Client: The target is a thiol:disulfide interchange protein from Pseudomonadota.

Target sequence: MQRRQFHASLLGLAAAATLPPLHAQEALREGSDYRRLAKPVPVDAGPGQVEVLEFFAYSCIHCYRFEPLMTAWMRKLPKEVIVRRVPVGFNAAFEPMQRLYYTLEALGRLNDLHEKAFKAVHEDKVRFASLDVVADWAAKQGLDRQAFTQTYQSFGVSGKVKRALQLQDAYEVDATPSLGIAGRYLVPGQAARTLVIADALIARARQA

Starting nanobody, numbered sequentially: EVQLVESGGGLVQAGGSLRLSCVASGITVSDLMLAWYRQPPGNERDWVATIWLESTLYADSVKGRFTVSRDNAKNTLYLQMNSLEPEDTATYYCWDRFNGIWGQGTLVTVSS

Folding the sequences together gives this model.
């Protein structure tokens, strides 16, 4: 009896016993990869455009880890894809972070301070729990404290926070990060896979 | 200068297998979001498969038959195509999602 034949048979049995990795050959699957919304959400996008909302919180470690992936994904994004960020509020403790986001937006400082706000929470252990803490941090970033505070408390920022809560509810967001796509789909955070799923759903939405 | 060069296309009988390669130069594939597309004769490009980091996703039409992978040491993206059907006949392109770069394509013809 040949030892080579027995080894080949054992290797064949071992190979037959292995299962492919999860998702190794799977197509896009409702329920596991994404959810379809019960009611369509009105989008802020023109004909032929696809709106993508990133639901996030500065206090969310998974959102922090997701930011480099999101930044890479947004490079060379098709012009018809419109990406907007939505700071979530699952309870009242989120409101200072929501206001921080929209205050930085109003002051034109998201491009350089959005990532720094994440780093402040996760690396420097800052708790953005009140206006005073948020404004002190903003002043350390070179913003005028009084102008920041005035914008933070403005009707404009308050209106944006109210709109964010409406979008969070309409998209049925229950965890972060999540992507809302085309007013039709919610993709729960799955690290890099989130954005692979997003590209497939964007393509589907453009064909409809 | 970044280039993607596909190879491995050809004529194959239905039920056969092919492995396509996409060799990248001027850029490292390990961190890229890479995809395969195919353009059937007289039709638009259709998405086939995507790979990014450890994540893969496939079009319904190829699930269970095609496998996307990469070899970082060779700076190469692969598409293993099994159980080929005549409707798989197309020019296959690799695509670098992050830099917006397409390869030149490689023709696959599946005869019945």
């Amino acid at each position: 009896m040949q030892r080579r034949q027995f080894h080949a048979s054992l290797l064949g049995l071992a190979a037959a016993a292995t299962l492919p990795p999860l998702h190794a050959q799977e197509a896009l699957r409702e329920g596991s990869d994404y959810r379809r919304l019960a009611k369509p959400v009105p989008v802020d996008a023109g004909p032929g455009q696809v709106e993508v909302l990133e639901f996030f919180a500065y206090s969310c470690i998974h959102c922090y880890r997701f930011e480099p992936l999101m930044t890479a994904w947004m490079r060379k994004l098709p012009k018809e894809v419109i990406v907007r960020r939505v700071p979530v509020g699952f309870n009242a403790a989120f409101e200072p972070m929501q206001r921080l986001y929209y205050t930085l937006e109003a002051l034109g400082r998201l491009n350089d301070l959005h990532e720094k706000a994440f780093k402040a929470v996760h690396e420097d252990k800052v708790r953005f729990a009140s206006l005073d803490v948020v404004a002190d941090w903003a002043a350390k970033q070179g913003l005028d404290r009084q102008a920041f505070t005035q914008t933070y408390q403005s009707f404009g920022v308050s209106g944006k926070v109210k709109r964010a809560l409406q979008l969070q509810d309409a998209y049925e967001v229950d965890a972060t990060p999540s992507l809302g796509i085309a007013g039709r789909y919610l993709v729960p955070g799955q690290a890099a896979r989130t954005l692979v799923i997003a590209d497939a759903l964007i393509a589907r939405a453009r064909q409809a | 200068e970044v280039q993607l060069v596909e190879s491995g296309g050809g004529l194959v009988q239905a039920g056969g297998s092919l492995r396509l390669s996409c060799v990248a130069s001027g850029i490292t594939v390990s961190d890229l979001m890479l995809a395969w597309y195919r353009q059937p004769p007289g039709n638009e490009r259709d998405w086939v498969a995507t790979i990014w980091l450890e994540s893969t996703l496939y079009a319904d039409s190829v699930k269970g038959r095609f496998t996307v992978s990469r070899d970082n040491a060779k700076n190469t993206l692969y598409l293993q195509m099994n159980s080929l059907e005549p409707e798989d006949t197309a020019t296959y392109y690799c695509w670098d999602r992050f830099n917006g770069i397409w390869g030149q394509g490689t023709l696959v013809t599946v005869s019945s």

Consultant: All structures and binding effects here are computed rather than measured, so they may be mistaken.

Client: What does editing the binder's threonine 56 to aspartate do to affinity?

Consultant: Predicted affinity decreases sharply. Thr56, in CDR2, hydrogen bonds to the backbone of the target's His23 and Ala24, while its own backbone bonds to the target's Arg193. The aspartate candidate cannot be placed reliably on the target. A carboxylate cannot donate a hydrogen bond as a hydroxyl does, which may explain the loss.

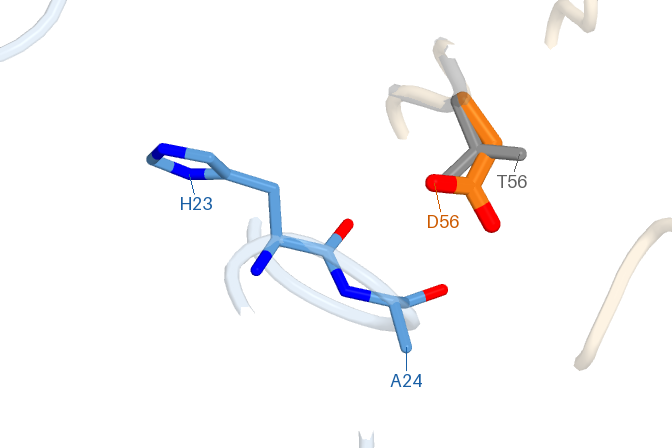
Threonine 56 to aspartate, overlaid on the parent's pose near target His23 and Ala24, with the old side chain gray, the new one orange and target residues blue. Dashes in these pictures mark polar contacts in a single prediction; some don't hold up in repeat predictions, and the text doesn't count them.

Client: Describe the change in predicted affinity from tryptophan 52 to isoleucine.

Consultant: It falls steeply. This CDR2 tryptophan covers a hydrophobic patch formed by the target's Leu69, Ala192, Leu195 and Val196. With isoleucine, no dependable binding mode emerges. Hydrophobicity alone seems insufficient, and a short, branched side chain probably cannot replace a flat ring.

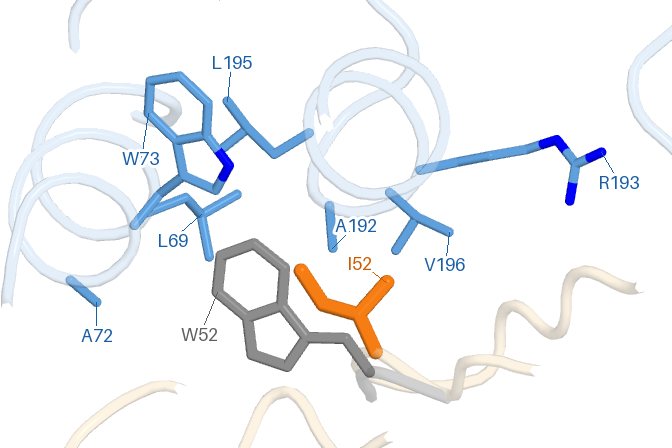
Tryptophan 52 to isoleucine, overlaid on the parent's pose, with target Leu69, Ala192, Leu195 and Val196 among the residues drawn.

Client: How does asparagine 99 to glutamine affect binding strength?

Consultant: Predicted binding strength decreases. Asn99, in CDR3, only grazes the target's Lys76, and the longer glutamine does the same. The contacts do not explain the decline.

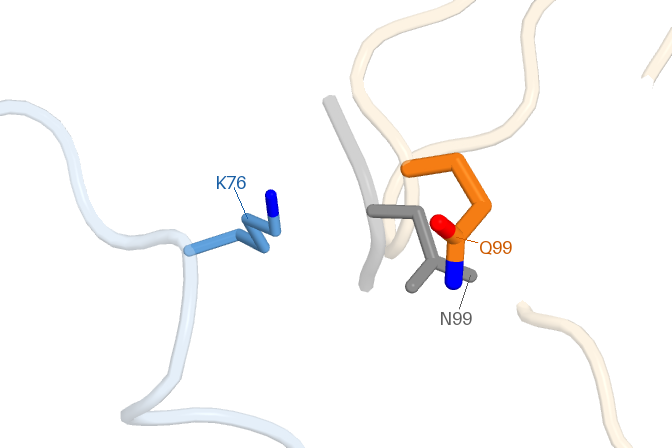
Asparagine 99 to glutamine, beside target Lys76.

Client: Would you expect tyrosine 58 to glycine to destabilise the complex?

Consultant: No, the complex is predicted to be stabilised, and this candidate becomes the parent sequence. Tyr58, in CDR2, lies against the target's Ala24, Gln25 and Glu26 and hydrogen bonds to the Ala24 backbone. Glycine gives up those contacts but keeps a backbone-to-backbone hydrogen bond with Glu26.

Nearby, the binder's Thr56 now rests against the target's Gln25, and the backbone of framework Val68 bonds to that glutamine. The binder's Thr56 and Thr67 lose their bonds to target His23 and Gln25, respectively. Removing the ring may let this stretch of target settle more comfortably.

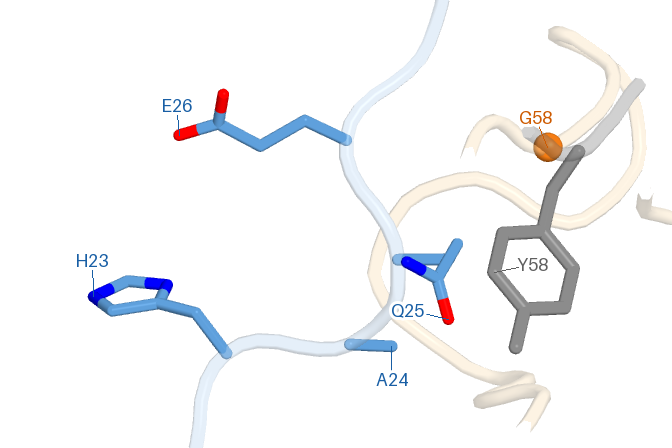
Tyrosine 58 to glycine, with target His23, Ala24, Gln25 and Glu26.

Client: Evaluate the effect of threonine 56 to serine on affinity.

Consultant: There is no discernible effect on predicted affinity, so the parent sequence stays. Serine trades threonine's packing against the target's Gln25 for a hydrogen bond to it, and the backbone bond to the target's Arg193 survives. Taken with the aspartate result, this suggests that a small, neutral hydroxyl suits the position and the methyl group is dispensable.

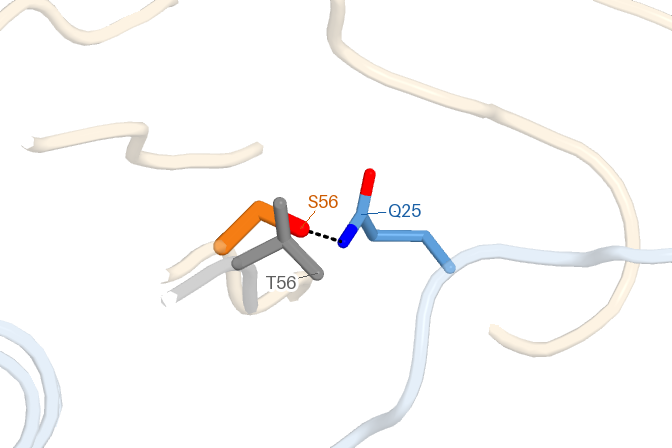
Threonine 56 to serine, next to target Gln25.

Client: How does predicted affinity change with threonine 50 to glutamine?

Consultant: It drops a long way. Thr50, in CDR2, sits against Val196 on a target helix, and the glutamine candidate has no convincing docked arrangement. A longer, polar side chain may be hard to accommodate against that nonpolar surface.

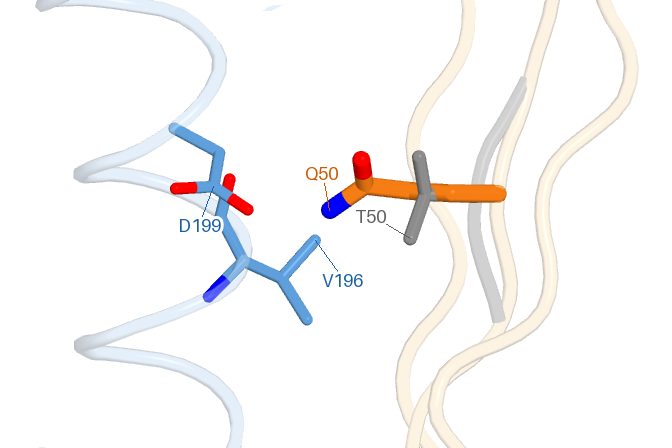
Threonine 50 to glutamine, overlaid on the parent's pose near target Val196 and Asp199.

Client: Identify the impact of threonine 50 to tryptophan on binding strength.

Consultant: Predicted binding strength decreases greatly. Again, threonine's contact with the target's Val196 gives way to an uncertain placement of the binder. Since both a polar amide and a largely hydrophobic ring fare badly, limited space is the likeliest shared cause.

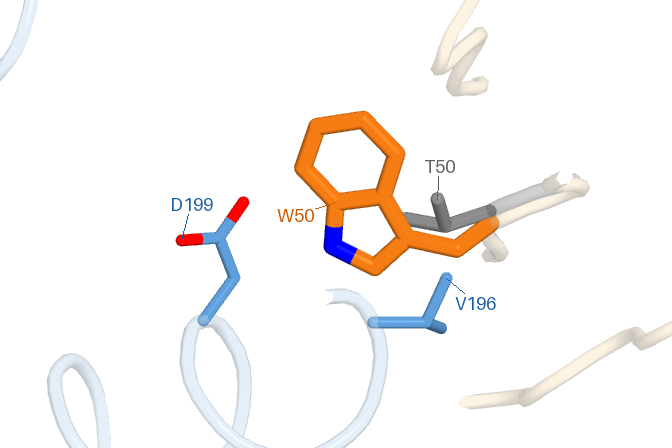
Threonine 50 to tryptophan, overlaid on the parent's pose near target Val196 and Asp199.

Client: Is glycine 100 to lysine likely to destabilise the complex?

Consultant: Yes, it is predicted to be strongly destabilised. Gly100, in CDR3, hardly reaches the target's Lys76, whereas lysine lies against it and hydrogen bonds to its backbone. The binder's Leu57 also gains contact with target Ile197, while its Arg97 loses a bond to the backbone of target Arg75.

The added contacts do not account for such a drop. The loop may need glycine's flexibility, or a positive charge may be unwelcome beside the target's lysine.

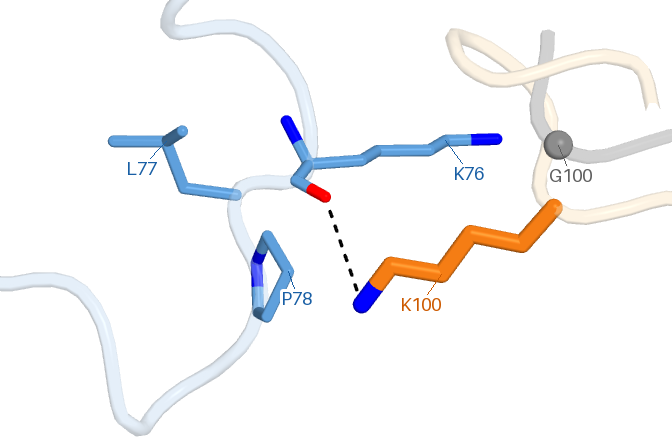
Glycine 100 to lysine, with target Lys76, Leu77 and Pro78.

Client: What effect does phenylalanine 98 to tyrosine have on affinity?

Consultant: Computed affinity decreases markedly. Phe98, in CDR3, nestles against the target's Ala72 and Trp73. Tyrosine adds only a hydroxyl, yet the predictions no longer settle on a credible complex. That group may lack room or a hydrogen-bonding partner in this nonpolar spot.

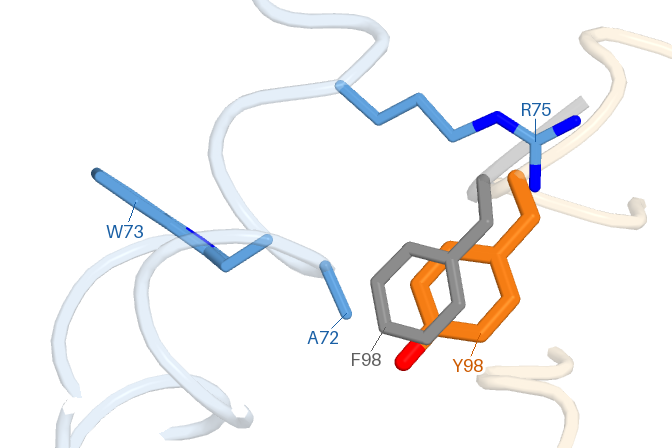
Phenylalanine 98 to tyrosine, overlaid on the parent's pose, with target Ala72, Trp73 and Arg75.

Client: Describe what methionine 33 to histidine does to predicted affinity.

Consultant: It falls. Met33, in CDR1, leans on the target's Val196 and Asp199, and histidine replaces that packing with a hydrogen bond to Asp199. Elsewhere, the binder's Thr67 gains contact with target Gln25, and its Arg97 loses the bond to target Arg75. The new hydrogen bond apparently does not repay the loss of a flexible, nonpolar side chain against the helix.

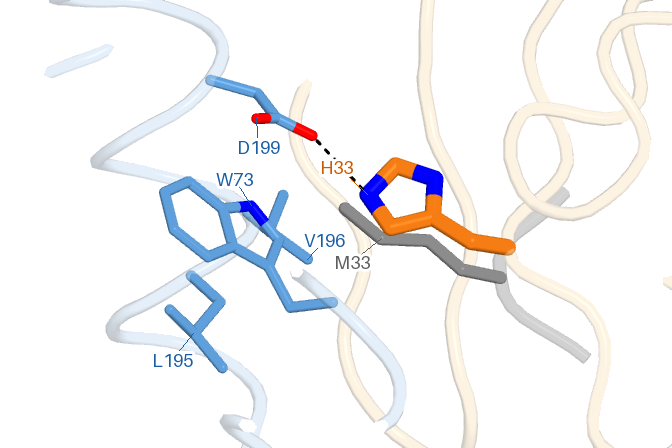
Methionine 33 to histidine, with target Trp73, Leu195, Val196 and Asp199.

Client: What is the impact of arginine 97 to glutamate on binding strength?

Consultant: Predicted binding strength decreases drastically. Arg97, in CDR3, forms a salt bridge with the target's Asp199, lies against its Trp73, and hydrogen bonds to the backbone of its Trp73 and Arg75. With glutamate, the binder is modelled in a different pose, where this residue touches the target's Phe94. Glutamate can supply neither the positive charge nor the hydrogen-bond donors, and would probably repel Asp199 at the original site.

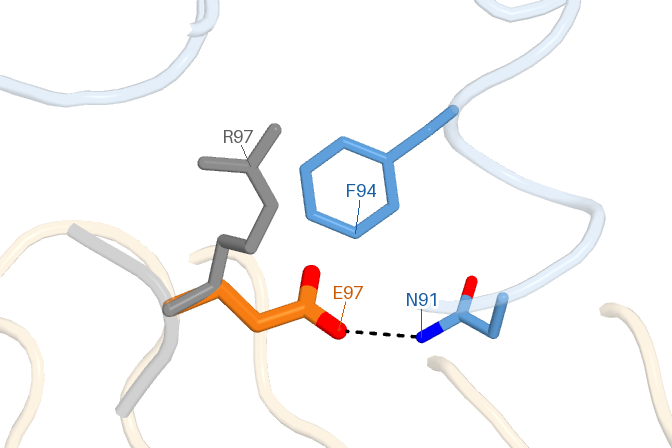
Arginine 97 to glutamate, with the old binder overlaid on the new pose near target Asn91 and Phe94.

Client: Would you expect serine 55 to glutamine to destabilise the complex?

Consultant: No, predicted stability stays about the same, and the parent sequence is kept. Ser55, in CDR2, touches the target's Arg193, and glutamine extends that contact to Ala192. The binder's Arg97 again loses its bond to target Arg75. Because that also happens in this neutral candidate, the bond alone is unlikely to explain the earlier declines.

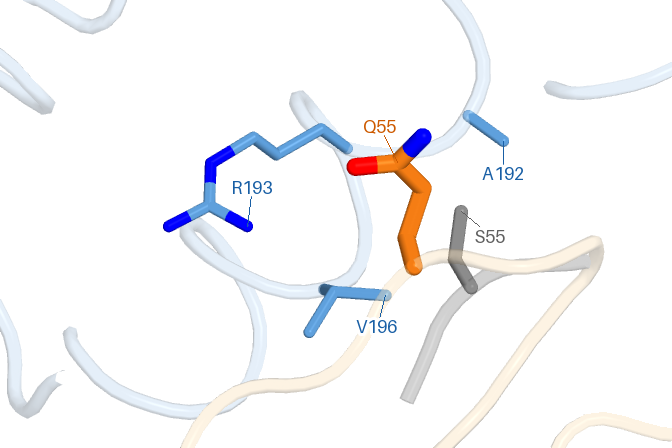
Serine 55 to glutamine, with target Ala192, Arg193 and Val196.

Client: Evaluate how glycine 58 to isoleucine affects affinity.

Consultant: Predicted affinity increases, making this the new parent sequence. Isoleucine keeps the backbone hydrogen bond with the target's Glu26 and adds side-chain contact with its Gln25, which the binder's Thr67 now touches too. Tyrosine, glycine and isoleucine all make that backbone bond, so the difference probably lies in fit. Isoleucine may offer useful packing without the ring's bulk, and its branched shape favors an extended backbone.

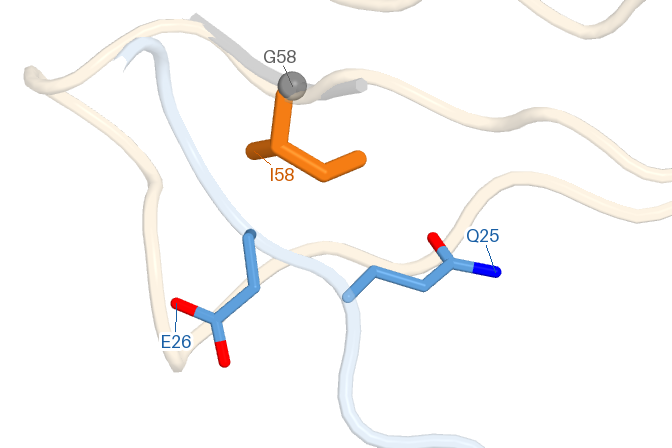
Glycine 58 to isoleucine, beside target Gln25 and Glu26.

Client: What change in predicted affinity follows from arginine 97 to asparagine?

Consultant: It falls heavily. In the current parent sequence, Arg97 contacts the target's Trp73 and Asp199, with a hydrogen bond to the backbone of the first and a salt bridge to the second. Asparagine leaves the binder without a well-defined position. A neutral replacement fares badly just as the acidic one does, so arginine's reach and positive charge probably matter in themselves.

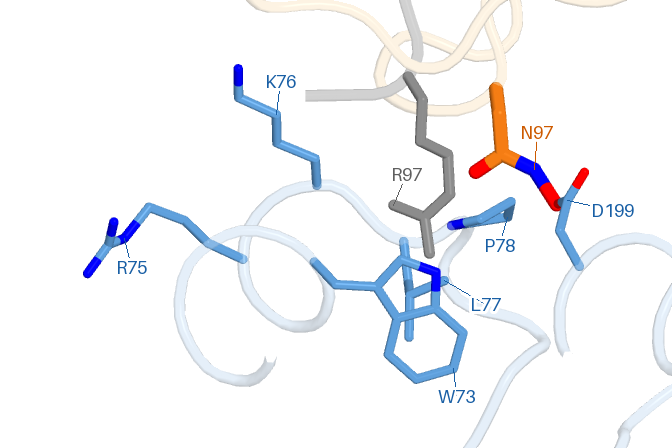
Arginine 97 to asparagine, with target Trp73, Arg75, Lys76 and Asp199 among the residues drawn.

Client: Identify the impact of tryptophan 52 to tyrosine on binding strength.

Consultant: Predicted binding strength increases greatly, and this candidate becomes the parent sequence. Tyrosine keeps tryptophan's contacts with the target's Ala192 and Val196 but gives up Leu69 and Leu195. Meanwhile, the binder's Met33 takes up contact with target Leu195, its Ser55 hydrogen bonds to target Arg193, and its Trp95 meets target Pro78. A smaller ring may let the surrounding interface close up, while keeping the flat aromatic face that isoleucine lacks.

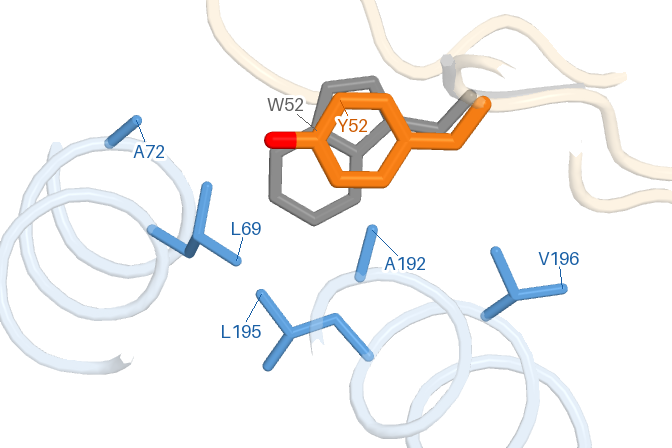
Tryptophan 52 to tyrosine, with target Leu69, Ala72, Ala192, Leu195 and Val196.

Client: Which design is best overall?

Consultant: The one that carries tryptophan 52 to tyrosine and tyrosine 58 to isoleucine, the latter reached by way of glycine. It is predicted to bind far better than the starting design, with a confidently modelled interface.

Final sequence: EVQLVESGGGLVQAGGSLRLSCVASGITVSDLMLAWYRQPPGNERDWVATIYLESTLIADSVKGRFTVSRDNAKNTLYLQMNSLEPEDTATYYCWDRFNGIWGQGTLVTVSS

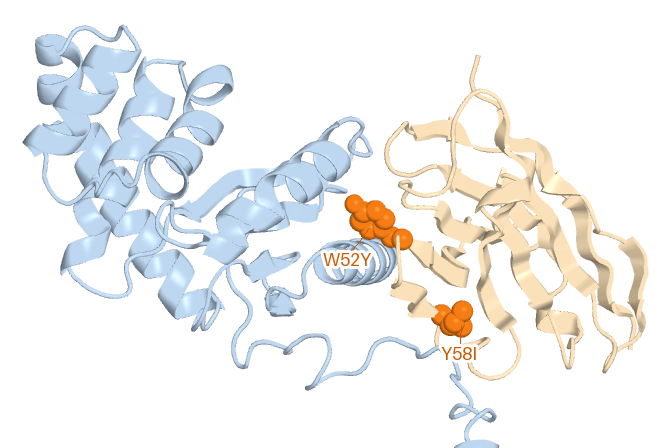
The final complex, with the target pale blue, the binder pale orange and the side chains that differ from the start as orange spheres.

Client: What does this target want from a binder?

Consultant: The predictions favor close-fitting cover for the target helix around Val196. On the binder, that means a single aromatic ring at position 52, a compact threonine at 50 and a flexible, nonpolar methionine at 33. Binder Trp47 and Leu57 also contact this helix, though neither is varied here.

In CDR3, they favor Arg97 linking the target's Asp199 and Trp73, and Phe98 against the target's Ala72 and Trp73. Asn99 and Gly100 are best left as they are, for less certain reasons. Along the target's Gln25 and Glu26, they favor a backbone hydrogen bond from position 58, with isoleucine as its side chain, and threonine or serine at 56. Position 55 tolerates serine or glutamine.

The predictions argue against bulk at 50, isoleucine at 52, aspartate at 56, histidine at 33, a ring hydroxyl at 98, lysine at 100 and giving up the arginine at 97. Fit appears to matter more than extra contacts, so judge each edit by its effect on the whole interface.